# A nanobody against a TusA family sulfurtransferase

A glutamine stood out at this binding site, a polar side chain set among the valines and leucines of a helix face. Beside that helix lay a loop and a strand bearing acidic residues. The target was a sulfurtransferase TusA family protein from Colwelliaceae, and the binder was a nanobody, numbered here sequentially along its chain.

Target sequence: MKKHLEYDATAEKCPVPLVQTKLLIRQLESGQALKVLLTDPGSIQDIPKFLTMKGIRFELNKYRQNIVELTLWGN

Starting nanobody: EVQLVESGGGLVQAGDSLRLSCTASGRGLNISFMAWFRQAPGKEREFVSVILRSDGSTDYADSVRGRFSISADSAKNTVYLQMNSLKPEDTAVYYCAVSLQDPRTRRIRGFGSGHWGQGTQVTVSS

Predicted complex (target, then binder):
Amino acid sequence: MKKHLEYDATAEKCPVPLVQTKLLIRQLESGQALKVLLTDPGSIQDIPKFLTMKGIRFELNKYRQNIVELTLWGN
Amino acid sequence: EVQLVESGGGLVQAGDSLRLSCTASGRGLNISFMAWFRQAPGKEREFVSVILRSDGSTDYADSVRGRFSISADSAKNTVYLQMNSLKPEDTAVYYCAVSLQDPRTRRIRGFGSGHWGQGTQVTVSS
């Protein structure tokens, strides 16, 4: 089944969202999406930097007022 | 509605070992990850180690790799941290944390989503 994983990090601050995202990426099957909800400004900057460095495809979208949705895909 | 109780801290000399334990309790817990974090005075809380409930795989911060070992009791909601070759820079309050997964939606909530315990103090003198 190619169901996406969801991770709600809106109550969390750096470094937890980055640490947890790294762990969840290891659980992804190839082509499976992970959606992360973020509010912490440090995490919103640090996670895309990490994904870029690792060559992992991702998208950032406004989810709600102060919440960013990051979608990434397993290689 | 999760409660976390850390124990096993103390004052030790550089080179000594300590073993920390943590029990998570609460109604309807679906734990996916158990982890240790630490916070030294004046510093941000940092990741130490994690164990995955599903397959027992582990990971460590580079600063502790090779010296610390995480394990869990699969019959209990208990995680341990064996700390060997302790250094003064390991001095911190150590916190355990859990990541929960909603069994219906499968949505994951991260470590310490509003629920950090009081921690256990580890002090390493030189």

Every structure and binding effect described here was predicted by computation, not measured.

The glutamine was the target's Q20. In the starting model, the nanobody's CDR3 reached it while also running along the target's strand at E6 to D8. CDR1, CDR2 and two framework phenylalanines covered the helix from V16 to Q27. Each round tested one mutation against the working design, the best sequence up to that point.

## CDR3 beside the strand and Q20

Round 1 tested R106G in CDR3, and predicted binding was essentially unchanged. The arginine had only grazed the target's E6, as did the glycine. Its positive charge apparently contributed little, even near an acidic residue. The working design kept R106.

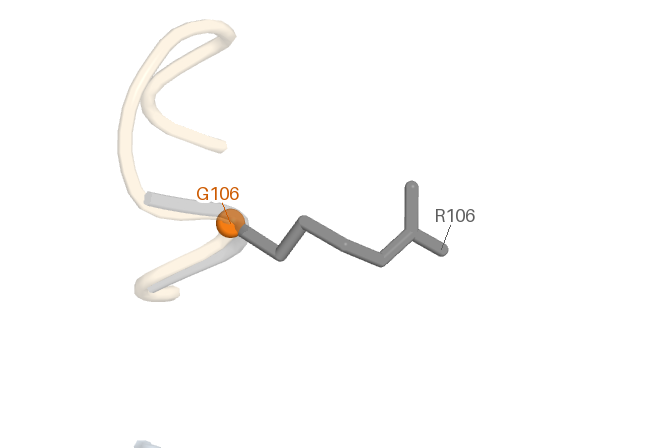
R106G, with no target residue near enough to draw, in the close-up colours of gray for the old side chain, orange for the new and blue for the target. In every panel, a dashed line is a polar contact in that particular model; only those that persist from model to model count as bonds in the text.

In round 2, I108L was expected to hurt. The binder's I108 had formed backbone-to-backbone hydrogen bonds with the target's E6 and D8, as paired strands do, while its side chain rested against Y7 and L24. With leucine, no reliable complex emerged. Isoleucine branches at its β-carbon, which favors an extended backbone, and moving the branch outward may have weakened the pairing.

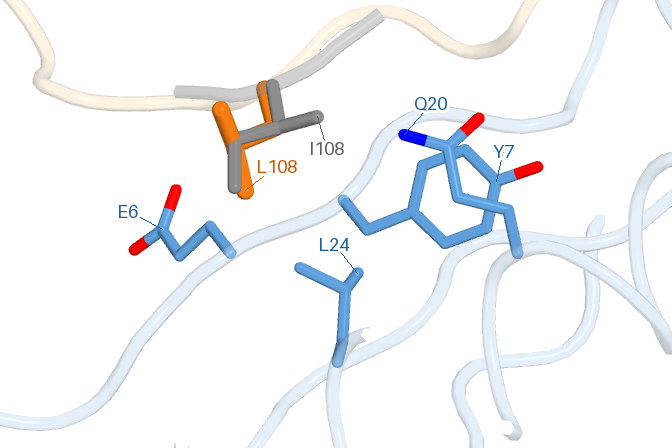
I108L beside the target's E6, Y7, Q20 and L24.

The S99N variant of round 3, also in CDR3, was predicted to bind more weakly. Serine had hydrogen-bonded to the target's Q20, whereas the variant could not be placed with confidence. Asparagine can form hydrogen bonds too, so its greater size and different geometry were the likelier problem.

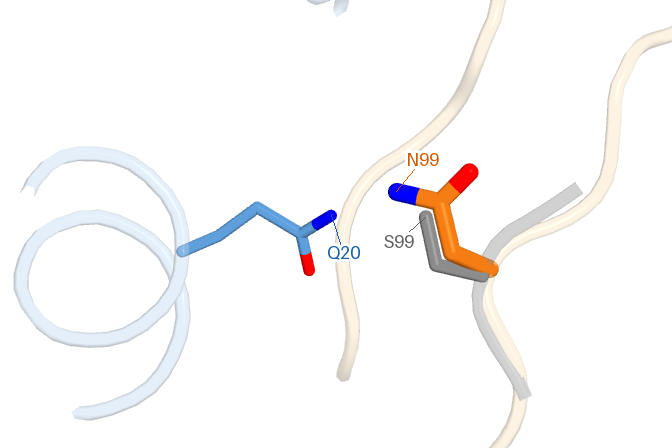
S99N laid onto the earlier design's pose, near the target's Q20.

Round 4 introduced R107Y, which was expected to reduce affinity. Unlike its neighbor R106, the binder's R107 had lain against the target's E6 and D8 and formed a salt bridge with E6. Tyrosine left the binding mode uncertain, plausibly because a neutral ring could not complement those acidic side chains.

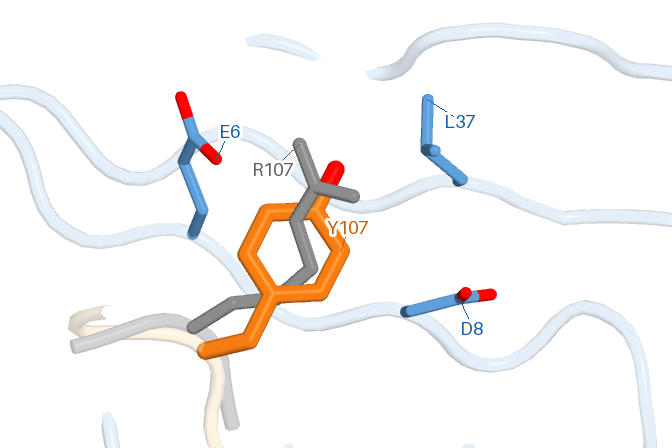
R107Y with the target's E6, D8 and L37.

With G110K in round 5, predicted binding was weaker. The binder's G110 had hydrogen-bonded through its backbone to the target's E12, and the lysine variant had no dependable docked structure. Although lysine could in principle pair with a nearby acid, this stretch of CDR3 probably needed glycine's small size or backbone freedom.

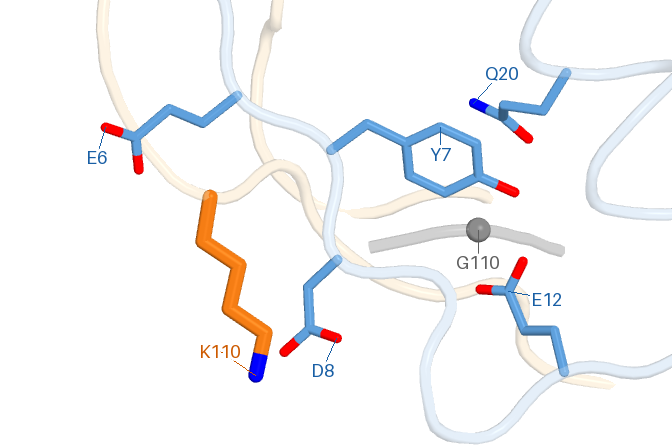
G110K laid onto the earlier design's pose, among the target's E6, Y7, D8, E12 and Q20.

I108M, in round 6, was predicted to be harmful. The strand pairing and the contacts with the target's Y7 and L24 gave way to an uncertain model. Methionine is hydrophobic but flexible and unbranched, which again suggested that shape mattered here.

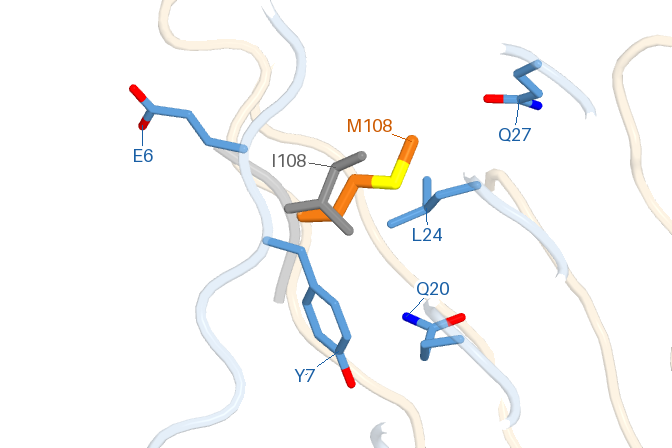
I108M near the target's E6, Y7, Q20, L24 and Q27.

## The helix face and its borders

Round 7 tried S99Y, and the variant was predicted to bind more weakly. No convincing arrangement replaced the one in which serine bonded to the target's Q20. Tyrosine retains a hydroxyl but holds it much farther from the backbone. Together with asparagine, it suggested that there was room only for a small side chain.

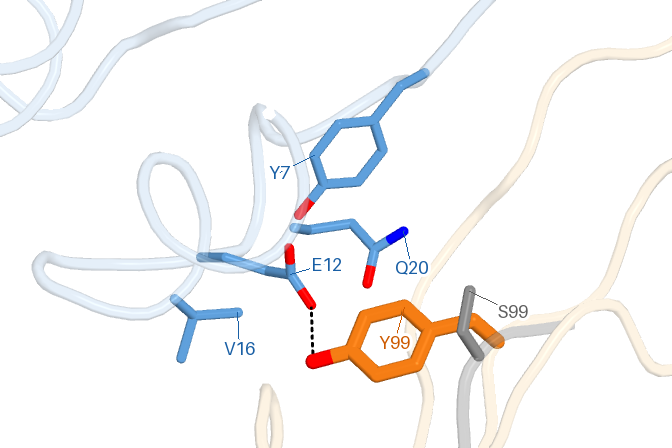
S99Y with the target's Y7, E12, V16 and Q20.

In round 8, the CDR1 mutation F33L was expected to hurt. The phenylalanine had covered L23 and L24 on the target's helix, and without it the nanobody's position was poorly defined. Leucine is also nonpolar, but it probably could not span both residues as a broad ring did.

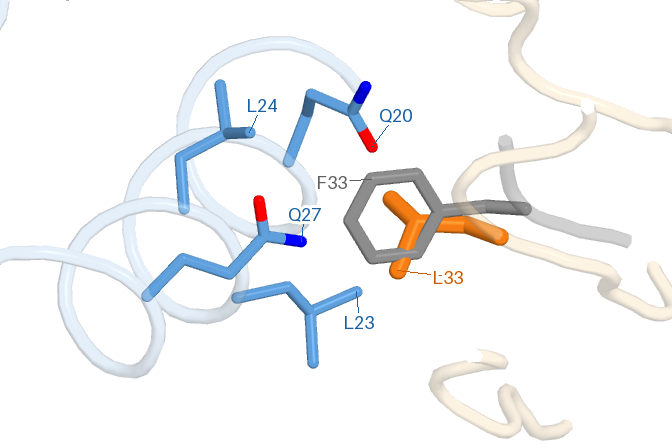
F33L facing the target's Q20, L23, L24 and Q27.

Predicted binding was weaker with I108S in round 9. The model no longer settled on a trustworthy complex. Serine has the same backbone groups for pairing with the target's E6 and D8, so the result pointed to the side chain, which offers neither β-branching nor a hydrophobic surface for Y7 and L24.

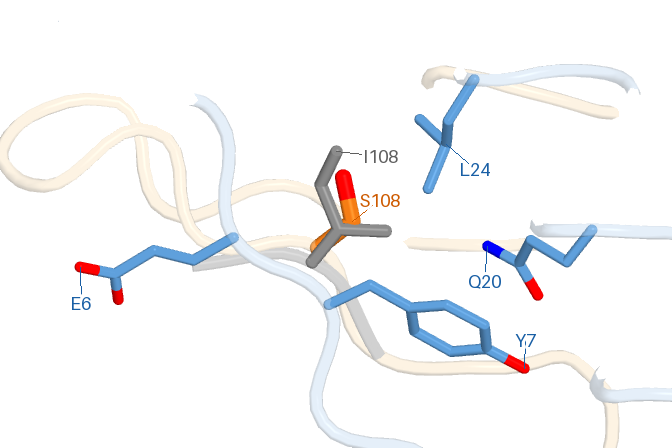
I108S beside the target's E6, Y7, Q20 and L24.

Round 10 brought F111L in CDR3, a mutation expected to reduce affinity. The binder's F111 had lain across the target's V16, Q20 and L23, with a backbone hydrogen bond to Q20. The leucine variant could not be docked reliably, perhaps because the smaller side chain covered too little of the helix.

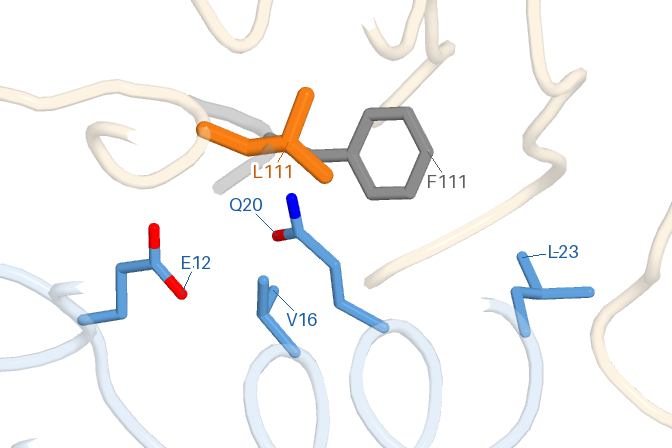
F111L with the target's E12, V16, Q20 and L23.

F33V was predicted to be harmful in round 11. The ring's contacts with the target's L23 and L24 had no clear successor, since the complex was again uncertain. Valine is shorter still than leucine, consistent with a need for reach and surface area. The starting sequence remained the working design.

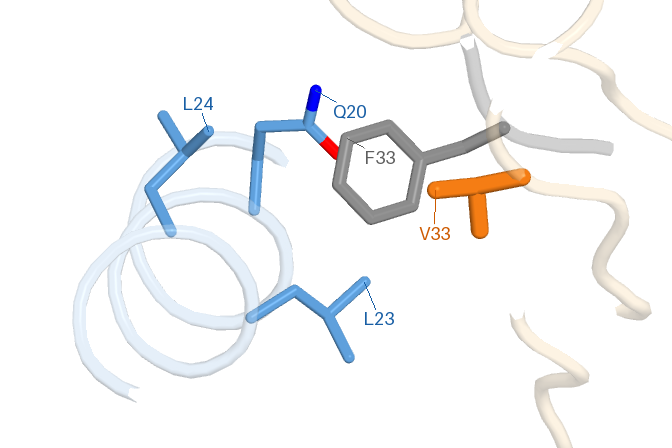
F33V facing the target's Q20, L23 and L24.

## CDR1 and the CDR3 backbone

Round 12 tested S32L in CDR1, and predicted binding was much stronger. Neither serine nor leucine made a lasting contact with the target, and the only addition was the binder's R109 resting against the target's D8. These contacts did not explain so large a gain. Leucine may have steadied the nanobody's own loops, next to F33, though that was conjecture. S32L entered the working design.

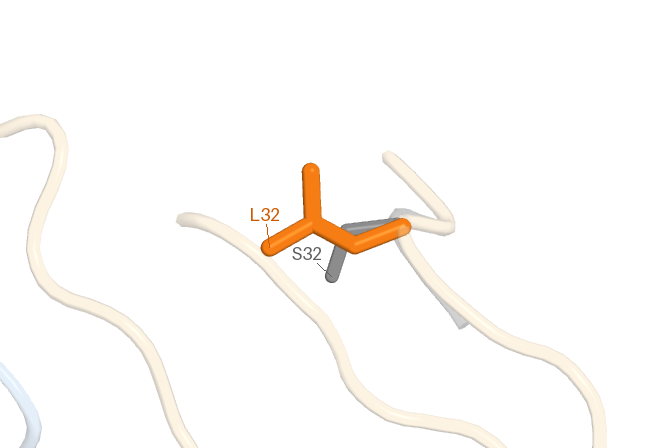
S32L, with no target residue close enough to be drawn.

In round 13, G110L was expected to hurt badly. Glycine's backbone hydrogen bond to the target's E12 disappeared, and leucine pressed against Q20 instead. The binder's F111 lost both its packing and its hydrogen bond with Q20, and R107 came away from D8. New contacts, from the binder's F33 to Q20 and I108 to L5 and E6, evidently did not compensate. As with lysine, a side chain here seemed to disturb how CDR3 sat.

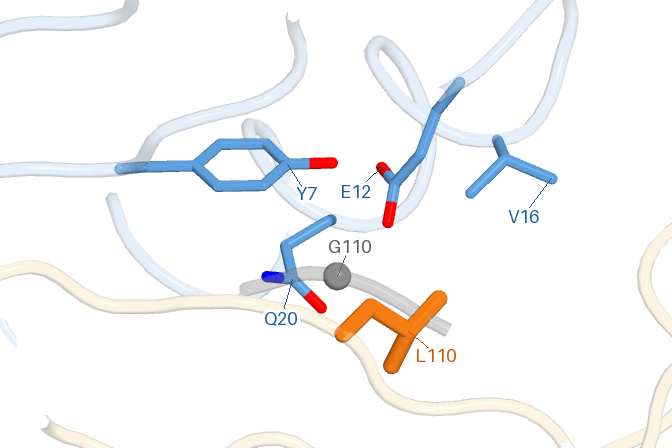
G110L among the target's Y7, E12, V16 and Q20.

The F111G variant of round 14 was predicted to bind far more weakly. In the working design, F111 had touched the target's Q20 and L23 and hydrogen-bonded to Q20 through its backbone. Glycine gave no credible complex, presumably because it removed the packing surface and loosened the loop.

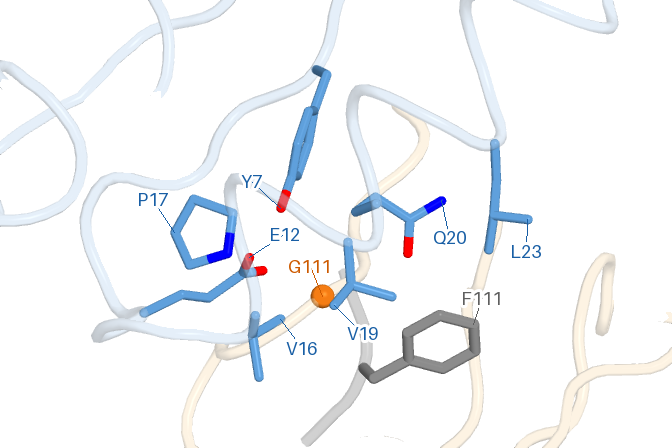
F111G laid onto the earlier design's pose, with the target's Y7, E12, V16, P17, V19, Q20 and L23.

Round 15 tried F111H, which was expected to reduce affinity sharply. Histidine supplied a ring, yet the placement against the target's Q20 and L23 was no longer secure. Its ring is smaller and more polar, so the three substitutions together suggested that this position needed both bulk and hydrophobicity.

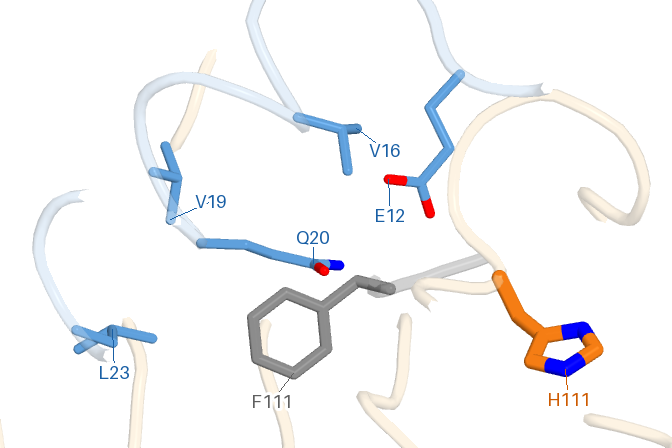
F111H near the target's E12, V16, V19, Q20 and L23.

In round 16, the CDR3 mutation G112S was expected to enhance affinity. Glycine had made no persistent contact, but serine rested against the target's A11 and hydrogen-bonded to E12 through both backbone and side chain. A small hydroxyl suits a carboxylate, which probably contributed to the gain.

The nanobody also shifted, bringing its F33 against the target's Q20 and its F47 against P15 and V16. It gave up three binder-to-target interactions: the D59 salt bridge to R26, the R109 contact with D8 and the G110 hydrogen bond to E12. G112S joined S32L in the working design.

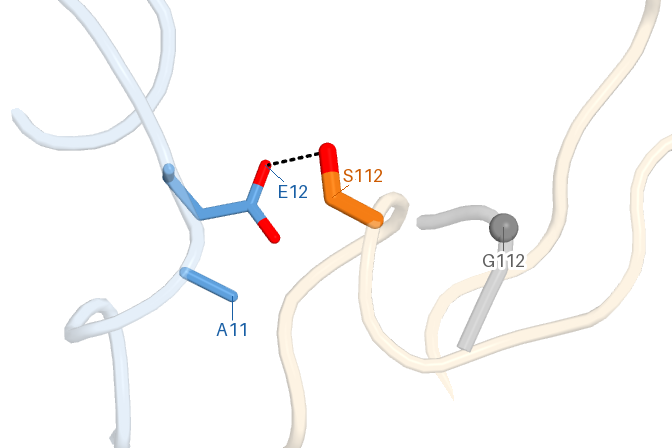
G112S with the target's A11 and E12, the old binder laid onto the new pose.

I108V, in round 17, was predicted to be harmless but no real help. Valine preserved the backbone pairing with the target's E6 and D8 and the contact with Y7. It no longer reached L24, and the binder's R107 lost touch with D8. Valine shares the β-branch that leucine, methionine and serine lack, supporting the idea that this shape mattered, although those three were tested on the starting sequence. The working design kept I108.

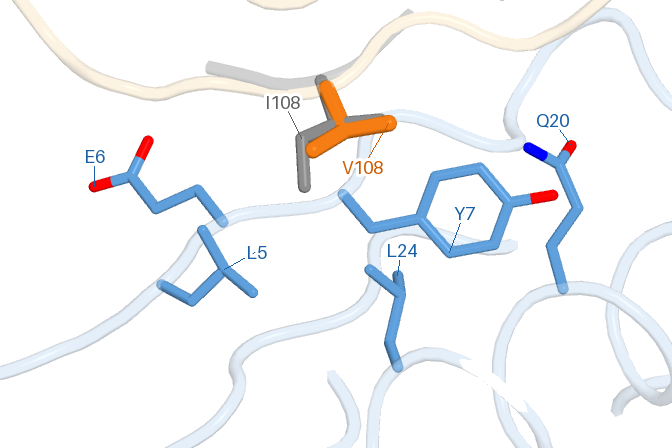
I108V beside the target's L5, E6, Y7, Q20 and L24.

## The whole interface

The best design carried S32L and G112S. It had a confidently modelled interface and was predicted to bind much more tightly than the starting nanobody.

Final nanobody: EVQLVESGGGLVQAGDSLRLSCTASGRGLNILFMAWFRQAPGKEREFVSVILRSDGSTDYADSVRGRFSISADSAKNTVYLQMNSLKPEDTAVYYCAVSLQDPRTRRIRGFSSGHWGQGTQVTVSS

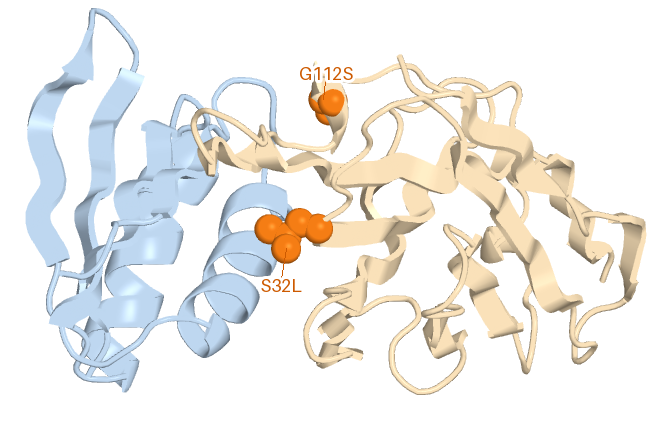
The final complex, with the target in pale blue, the binder in pale orange and the side chains changed by S32L and G112S as orange spheres.

Along the target's strand, the predictions favored arginine at binder position 107 to meet E6, and a β-branched hydrophobic residue at 108 to pair with the backbone and cover Y7. On the helix, they favored phenylalanine at binder positions 33 and 111, with a small serine at 99 bonding to Q20. Near the target's loop, they preferred glycine at 110, whose backbone now bonded to D8, and serine at 112 for E12. Leucine at 32 was strongly favored despite making no steady contact.

The binder's F37, F47, V50 and L52 completed the hydrophobic cover, while D55 and D59 paired with the target's R26 and K22, respectively, though none was tested by mutation. The predictions argued against shrinking either tested phenylalanine, enlarging positions 99 or 110, removing the charge at 107, or giving up the β-branch at 108.